# Editing a minibinder against a HEPN domain-containing protein

The starting design is a helical minibinder of 79 residues that lays its first two helices against a mostly helical surface of its target, a HEPN domain-containing protein. All structures and binding changes described here are the predictions of a computational model, not experimental observations.

Target sequence: MYNFQCMNIEFLKRKSQEFFEEVEVLLKRKKYNLSAFNLEQAIQLWIKYLIGKKIGDWAKTHYLSELVFQLSQAYEKEEILKFFKDNELFFDSLEDAYFTSRCFPKEFTENIVLKLLEKSKEFLKLIKEIIGEDFYEKEFS

Starting binder sequence: NEEDERKELWRRILMIMFRFAFRGRKRFRSLDKQLDILIAMMKRVRKGNFDEVEKLEEEFLSNLSPEEREEVLEEIRRQ

The predicted pose of the binder on its target:
């Protein structure tokens, strides 16, 4: 669509899918913090991909909430912000997974990660329905 | 054109307001009300109802302390 000068937006999509595929593997290995971290990275990179595809850039932030807000603005879909409002704890928990892997001692449980994964799939389904972008569609390599 | 420019201006203002509401969540725990206002504002901006957007902006600001209000307004003025 739009040409990102020197930016490889398809790399973001591919990487997000790779992170997502690791979530269940890490769950089975009882590596819950790492599983949650991979899930956060999958969602964060997917959102960056979508924003970048639409407007050619994104906010330089590690806060998932700000990226979700920017996504809603880029596509003019207040439904995305409503999903954020209705699921604040989900997005807060994902942000914690990102920062916990760096600095903060929070322990995720299996049940928490499973709930995060379920809600992530709901978010990905919403994005497909209202924006038309399918997270699960693979590029030819 | 002027409508597209006003929409872009409001999108930037809404991002400022959202960032402030997000930071305030950790301090004041009032995010639900602010998000309802922001959702309503996004809808009005999309439809070009800018008079209603300005009214909702005033409602958002009225829920802030004087210090918070001035911080938000200062950042908005830079737009």
């Amino acid at each position: 669509m739009y040409n990102f000068q020197c930016m490889n937006i398809e790399f973001l999509k591919r990487k997000s899918q790779e992170f997502f595929e690791e979530v269940e593997v890490l769950l089975k290995r009882k590596k819950y913090n790492l599983s949650a971290f991979n899930l956060e990275q999958a969602i964060q990179l997917w959102i960056k991909y979508l924003i970048g595809k639409k407007i050619g850039d994104w906010a330089k932030t590690h806060y998932l909430s700000e990226l979700v807000f920017q996504l809603s603005q880029a596509y003019e879909k207040e439904e995305i912000l409503k999903f954020f409002k209705d699921n604040e704890l989900f997005f807060d928990s994902l942000e914690d997974a990102y920062f916990t892997s760096r600095c903060f001692p929070k322990e995720f449980t299996e049940n928490i990660v499973l709930k995060l994964l379920e809600k992530s799939k709901e978010f990905l389904k919403l994005i497909k329905e209202i924006i038309g972008e399918d997270f699960y569609e693979k590029e030819f390599s | 054109n002027e409508e597209d420019e006003r929409k872009e201006l409001w999108r930037r203002i809404l991002m400022i307001m959202f960032r402030f509401a997000f930071r305030g969540r950790k301090r004041f725990r009032s995010l639900d009300k602010q998000l309802d206002i922001l959702i309503a504002m996004m809808k009005r901006v999309r439809k070009g109802n800018f008079d209603e957007v300005e009214k909702l902006e005033e409602e958002f600001l009225s829920n802030l302390s004087p210090e918070e209000r001035e911080e938000v307004l200062e950042e908005i003025r830079r737009q």

The binder's L14, M15, F18, L35, I39 and M42 cover a nonpolar patch formed by the target's F69, L81 and F84. Around it, the binder's R11, R19, R25, D36 and R46 form salt bridges with the target's E76, E66, D92, K85 and E78, respectively. Each variant is made from, and compared with, the working design, meaning the best one so far.

Variant 1. The edits are R to Y at position 19 and L to Q at position 31. R19, in the first helix, forms a salt bridge with target E66, while L31, in the second, rests against target E88. The variant underperforms badly in silico and is dropped. The model finds no reliable way to dock it. Losing a charge pair and making a nonpolar contact polar are both plausible causes.

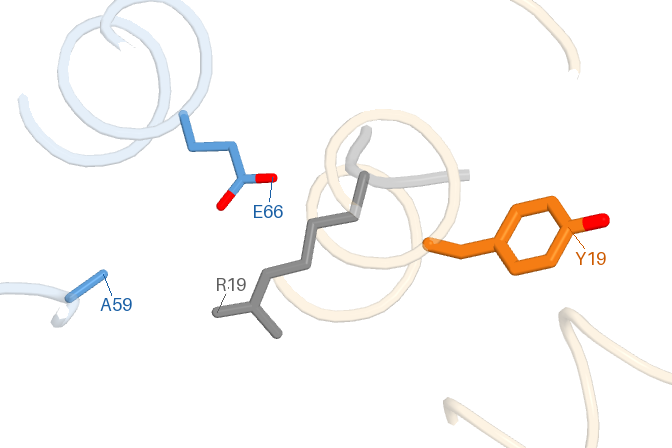
R to Y at position 19, overlaid on the earlier pose near target A59 and E66, with the old side chain gray, the new one orange and target residues blue. Throughout, dashed lines are the polar contacts of just the one model drawn; the discussion ignores those that don't recur across predictions.

Variant 2. F becomes L at position 22, where the ring touches target S65, and R becomes K at position 46, which pairs with target E78 and lies against E76. The modelled interface improves, and this becomes the working design. L22 meets target F84, while K46 keeps both partners and adds a hydrogen bond to the E76 backbone. Leucine may suit the edge of the nonpolar patch, though either edit could supply the gain.

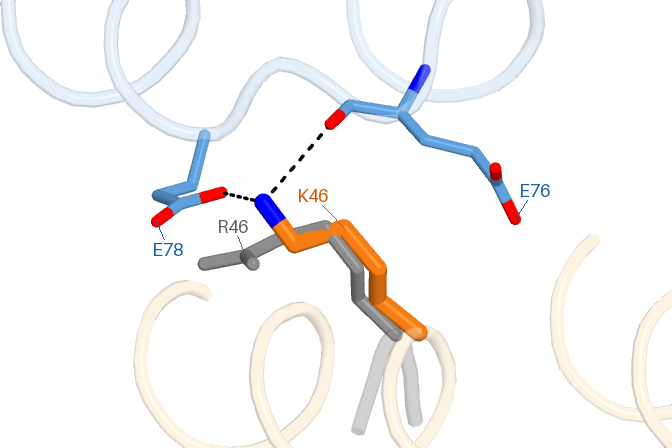
R to K at position 46, beside target E76 and E78.

Variant 3. The only edit is L to S at position 14, a first-helix site touching target F69 and Q73. It is computed to be favorable and is carried forward. S14 still reaches F69 but no longer Q73. A lost contact does not itself explain a gain; perhaps the smaller side chain lets the helix settle more comfortably.

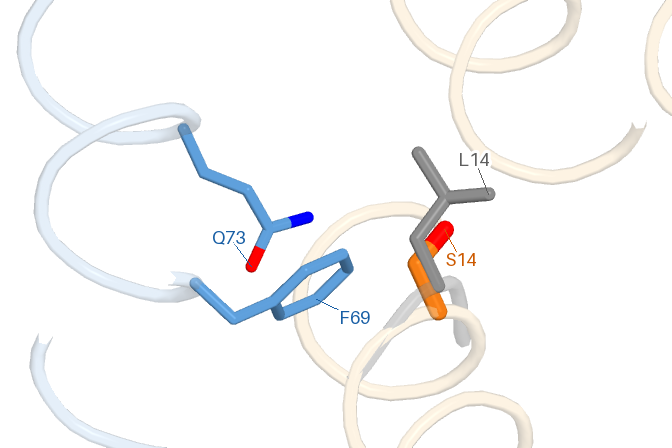
L to S at position 14, with target F69 and Q73.

Variant 4. This variant combines M to S at position 15 with I to D at position 39. M15 lies over target E66, F69 and Q70, and I39 over target E78, L81 and K82. The pair is expected to hurt binding severely and is discarded. No credible pose emerges. Both edits remove nonpolar surface, and aspartate would put a negative charge beside target L81 and E78, probably a costly placement.

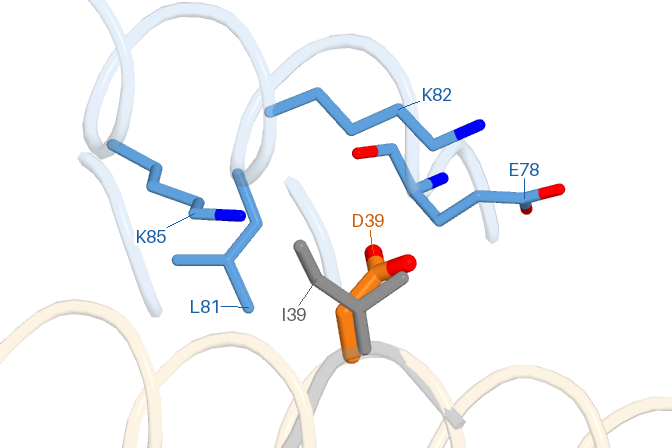
I to D at position 39, overlaid on the earlier pose with target E78, L81, K82 and K85.

Variant 5. R changes to Y at position 25, and L to H at position 38. The loop residue R25 now bridges target E88 and D92, and L38 touches target F69. The result is far inferior by the score, so the working design stands. The binder's placement becomes uncertain. Tyrosine cannot replace the positive charge, and histidine brings polar atoms to the nonpolar patch; either may be responsible.

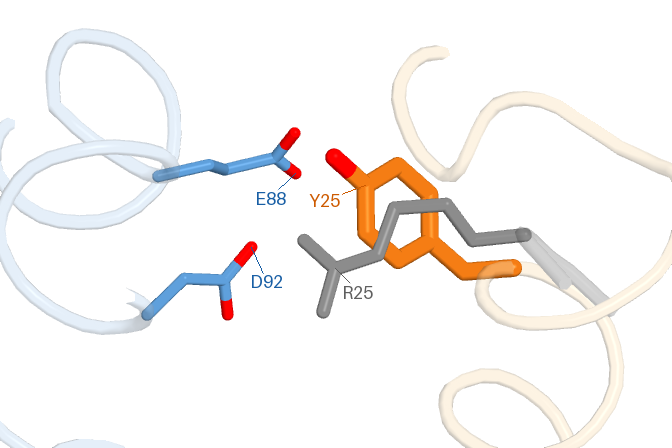
R to Y at position 25, near target E88 and D92.

Variant 6. Both edits fall in the second helix: L to K at position 35, which contacts target F84 and K85, and M to L at position 42, which contacts target S72, E78 and L81. The modelled interface deteriorates sharply, and neither edit is kept. The model cannot settle on a bound arrangement. Lysine might be repelled by target K85, and branched leucine might fit less well than flexible methionine.

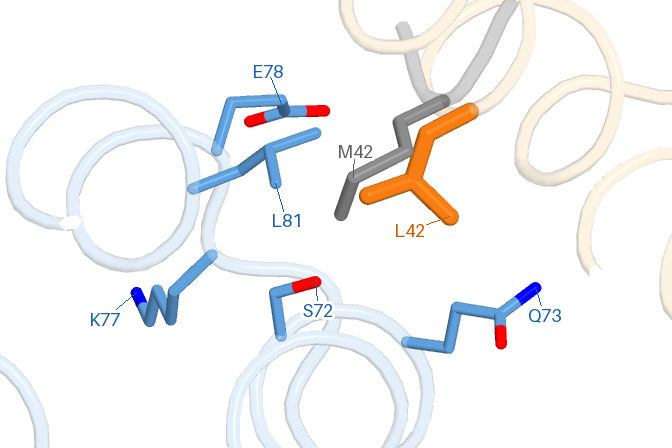
M to L at position 42, among target S72, Q73, K77, E78 and L81.

Variant 7. The edits are W to R at position 10, which only grazes target Q73, and R to K at position 25, the partner of target E88 and D92. The variant outperforms in silico and becomes the working design. R10 makes no lasting target contact, K25 pairs with D92 alone, and binder M42 gains contact with target F69. That added packing may contribute, but it cannot be assigned to either edit.

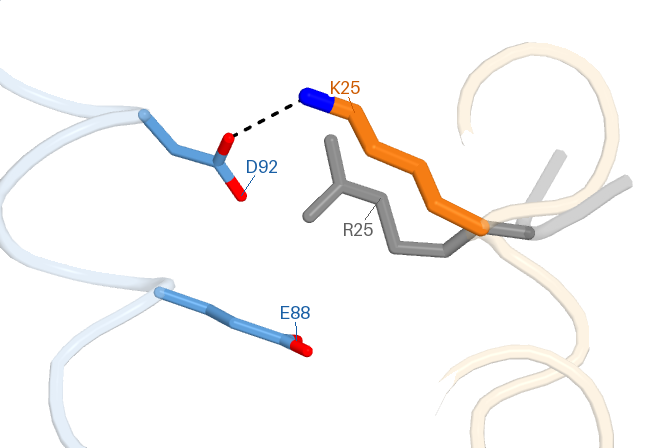
R to K at position 25, with target E88 and D92.

Variant 8. A single edit, L to F at position 22, restores the original residue where leucine touches target F84. It is computed to be unfavorable, and leucine stays. The ring reaches target F84 and E88, but binder R11 loses a backbone hydrogen bond with target Q73, and binder M42 leaves target F69. The extra bulk may shift the binder enough to disturb distant contacts, which suggests that leucine contributed in variant 2.

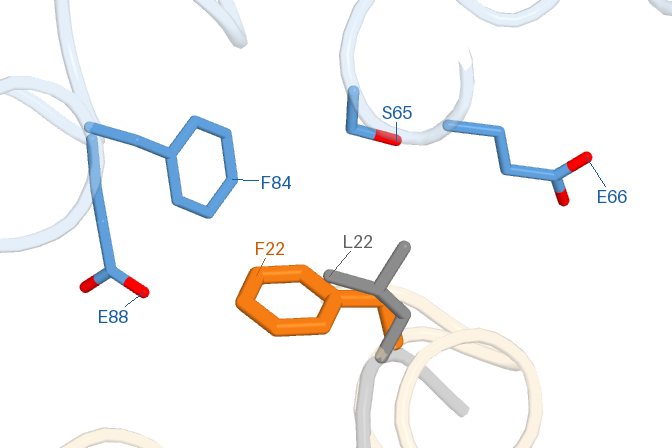
L to F at position 22, amid target S65, E66, F84 and E88.

Variant 9. R becomes H at position 6, which has no stable target contact, and F becomes L at position 18, whose ring lies among target S65, E66, F69 and F84. The variant is inferior by the score and is set aside. H6 makes no lasting contact either, and L18 retains only F69. Leucine is probably too small to span the space between the target's two phenylalanines.

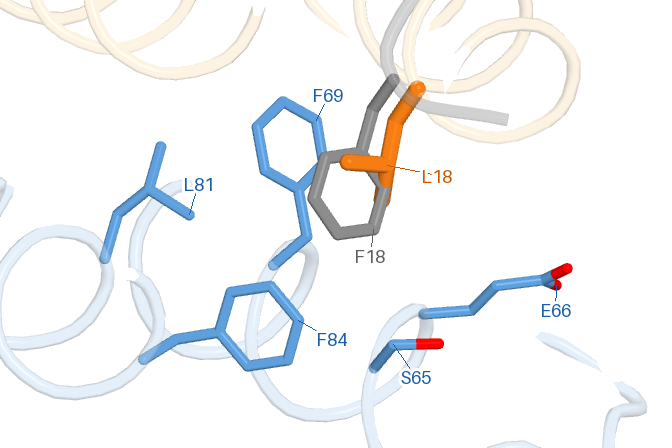
F to L at position 18, with target S65, E66, F69, L81 and F84.

Variant 10. The edits are L to Y at position 31 and D to S at position 32. L31 touches target E88, while D32 lies against target K85 and near the like charge of E88. The score is essentially unchanged, and the working design is retained. Y31 keeps the E88 contact, S32 hydrogen-bonds to K85, and binder L22 gains target S65. However, binder F18 loses target E66 and binder L35 loses target F84, so gains and losses may cancel.

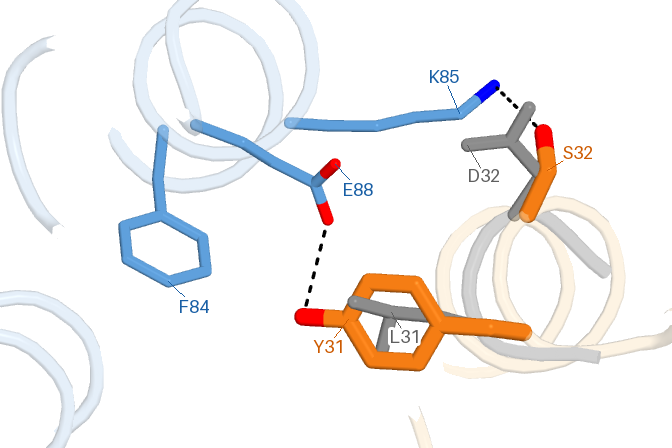
L to Y at position 31 and D to S at position 32, beside target F84, K85 and E88.

Variant 11. Here D to S at position 32, next to target K85 and E88, accompanies L to Y at position 9, which has no regular target partner. The variant underperforms in silico and is not kept. Y9 finds no partner, and S32 merely brushes K85 and E88. Binder R11 and D36 pack more against target E76 and K85, respectively, but the R11–Q73 hydrogen bond and the M42–F69 contact between binder and target disappear, which may matter more.

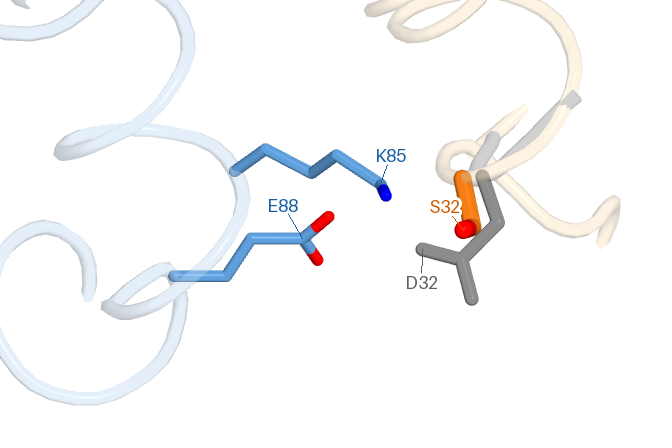
D to S at position 32, with target K85 and E88.

Variant 12. Two first-helix residues trade identities: M to F at position 15, which touches target F69 and Q70, and F to M at position 18, which spans target S65, E66, F69 and F84. The swap is expected to hurt and is dropped. F15 meets E66 and F69, while M18 keeps only F69. Binder L22 gains target S65, but binder S14 loses target F69. A ring one turn away apparently cannot replace the one at position 18.

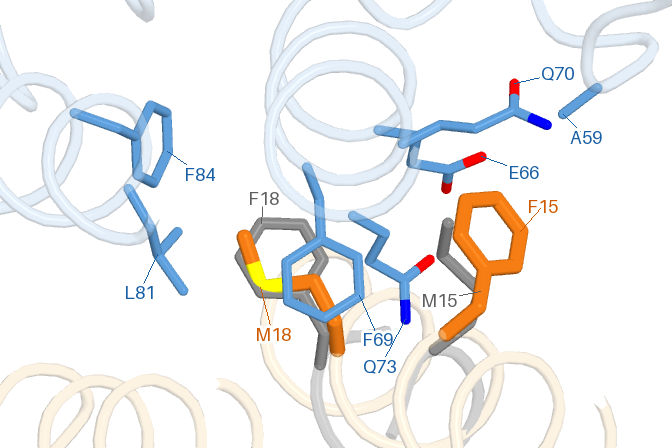
M to F at position 15 and F to M at position 18, with target A59, E66, F69, Q70, Q73, L81 and F84.

Variant 13. L changes to Y at position 9, off the contact surface, and at position 31, against target E88. The modelled interface deteriorates, so both leucines remain. Y9 stays uninvolved, Y31 touches E88, and binder L22 reaches target S65. The R11–Q73 hydrogen bond and the F18–E66 and M42–F69 contacts with the target are lost, perhaps through a small shift in pose.

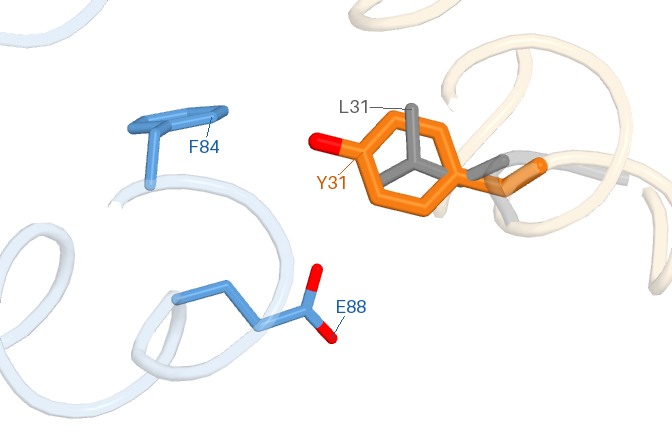
L to Y at position 31, near target F84 and E88.

Variant 14. D to S at position 32, beside target K85 and E88, is paired with R to A at position 77, a fourth-helix site without a steady target contact. The combination is computed to be unfavorable and is discarded. S32 hardly reaches its neighbors, and A77 has no partner. Binder F18 loses target E66 and binder M42 loses target F69, suggesting a looser fit.

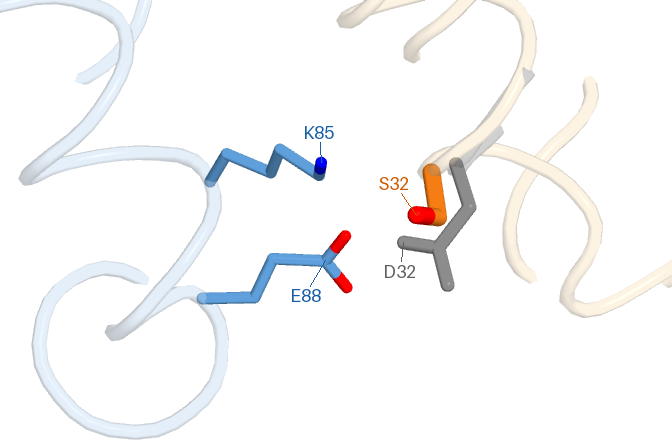
D to S at position 32, shown with target K85 and E88.

Variant 15. The same D to S at position 32, by target K85 and E88, comes with V to A at position 53, in the third helix and off the interface. This variant is inferior by the score, and the working design stands. S32 makes only glancing contact, and A53 no stable one. Binder D36 gains packing with target K85, and binder M42 trades target F69 for E76, while the R11–Q73 hydrogen bond is lost. Removing the acid near target E88 seems to offer no dependable benefit.

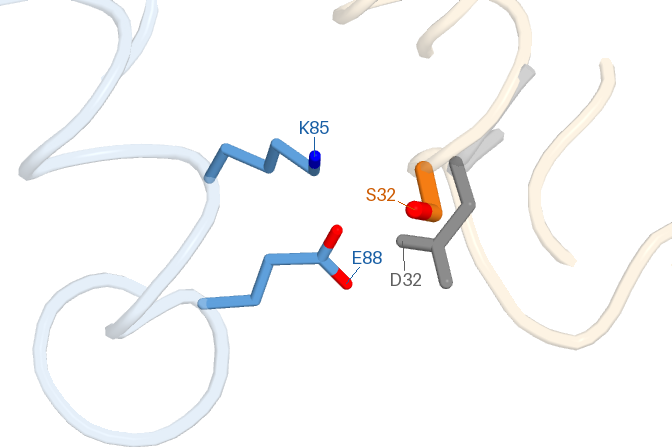
D to S at position 32, next to target K85 and E88.

Variant 16. The edits are R to H at position 11 and F to L at position 18. R11 has a backbone hydrogen bond with target Q73 and a salt bridge with E76; F18 contacts target S65, E66, F69 and F84. The variant underperforms in silico and is dropped. H11 keeps Q73 but loses the salt bridge, as suits a shorter, mostly neutral side chain, and L18 again holds only F69. Both losses probably count.

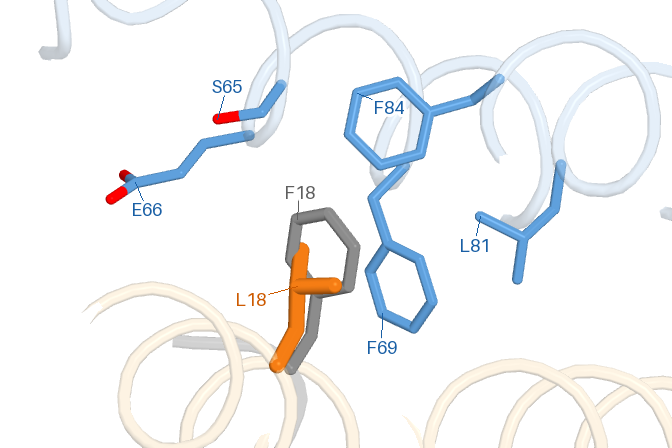
F to L at position 18, among target S65, E66, F69, L81 and F84.

Variant 17. R becomes H at position 11, the partner of target Q73 and E76, and D becomes N at position 32, beside target K85 and E88. The pair is expected to hurt and is not carried forward. N32 keeps K85 without the like-charge pairing, but H11 retains only Q73, and binder M42 loses target F69. Any relief of repulsion apparently fails to offset these losses.

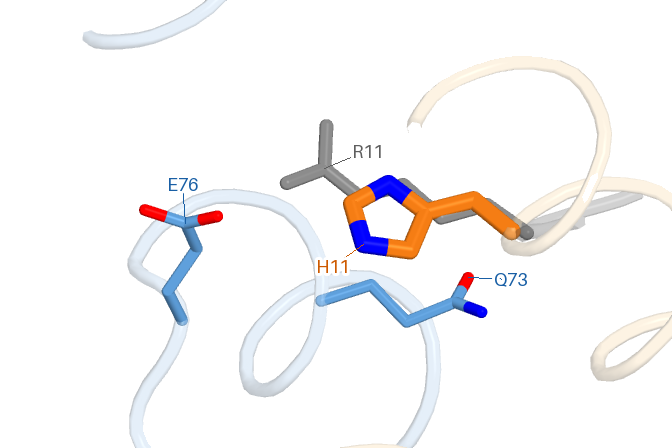
R to H at position 11, with target Q73 and E76.

Variant 18. K to R at position 7, which forms a salt bridge with target E76, joins D to N at position 32, which lies by target K85 and E88. The modelled interface deteriorates greatly, and the variant is discarded. R7 keeps the bridge and N32 still touches K85, but the R11–Q73 hydrogen bond and the F18–E66 and M42–F69 contacts vanish. Variant 13 loses the same contacts at less cost, so they do not explain the size of the drop.

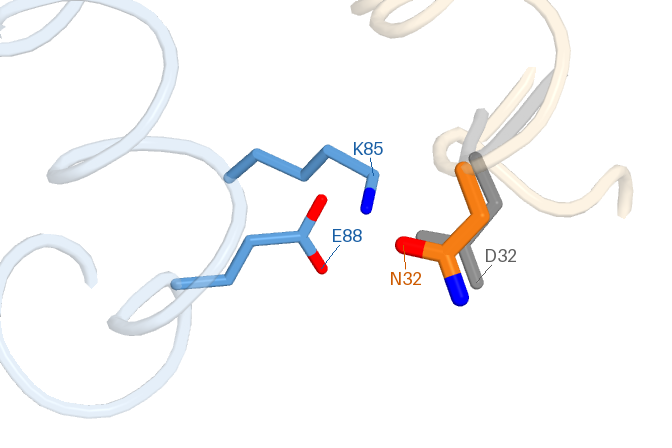
D to N at position 32, beside target K85 and E88.

The best design overall is variant 7, which is far superior to the start by the score and has a confidently predicted interface. It carries W to R at position 10, L to S at position 14, F to L at position 22, R to K at position 25 and R to K at position 46.

Final binder sequence: NEEDERKELRRRISMIMFRFALRGKKRFRSLDKQLDILIAMMKRVKKGNFDEVEKLEEEFLSNLSPEEREEVLEEIRRQ

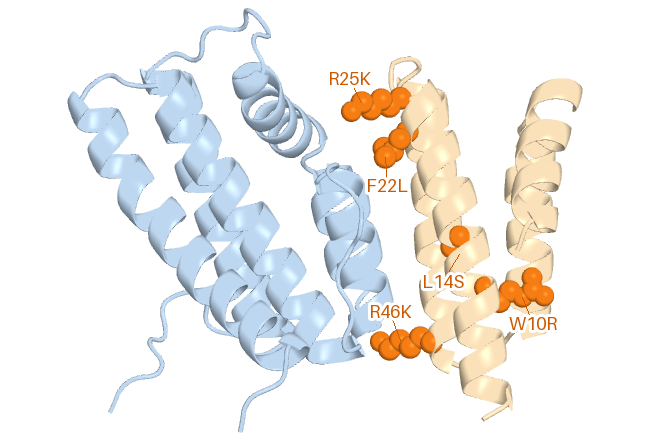
The final complex, with the target pale blue, the binder pale orange and side chains that differ from the start as orange spheres.

Against this target, the predictions favor a nonpolar center over target F69, L81 and F84, supplied by binder M15, F18, L22, L35, I39 and M42. Position 18 appears to need an aromatic ring, since leucine and methionine both lose the reach to target F84. More bulk is not always preferred: single edits favor serine over leucine at position 14 and leucine over phenylalanine at position 22.

Around that center, the predictions favor positive binder side chains facing the target's acids: K7 and R11 for E76, R19 for E66, K25 for D92 and K46 for E78, with binder D36 answering target K85. They argue against removing the charge at positions 11, 19 or 25 and against polar or charged replacements at positions 15, 31, 35, 38 or 39, although those edits were tested only in pairs. Binder D32 is best left alone despite its nearness to target E88, as no variant that neutralizes it is computed to come out ahead.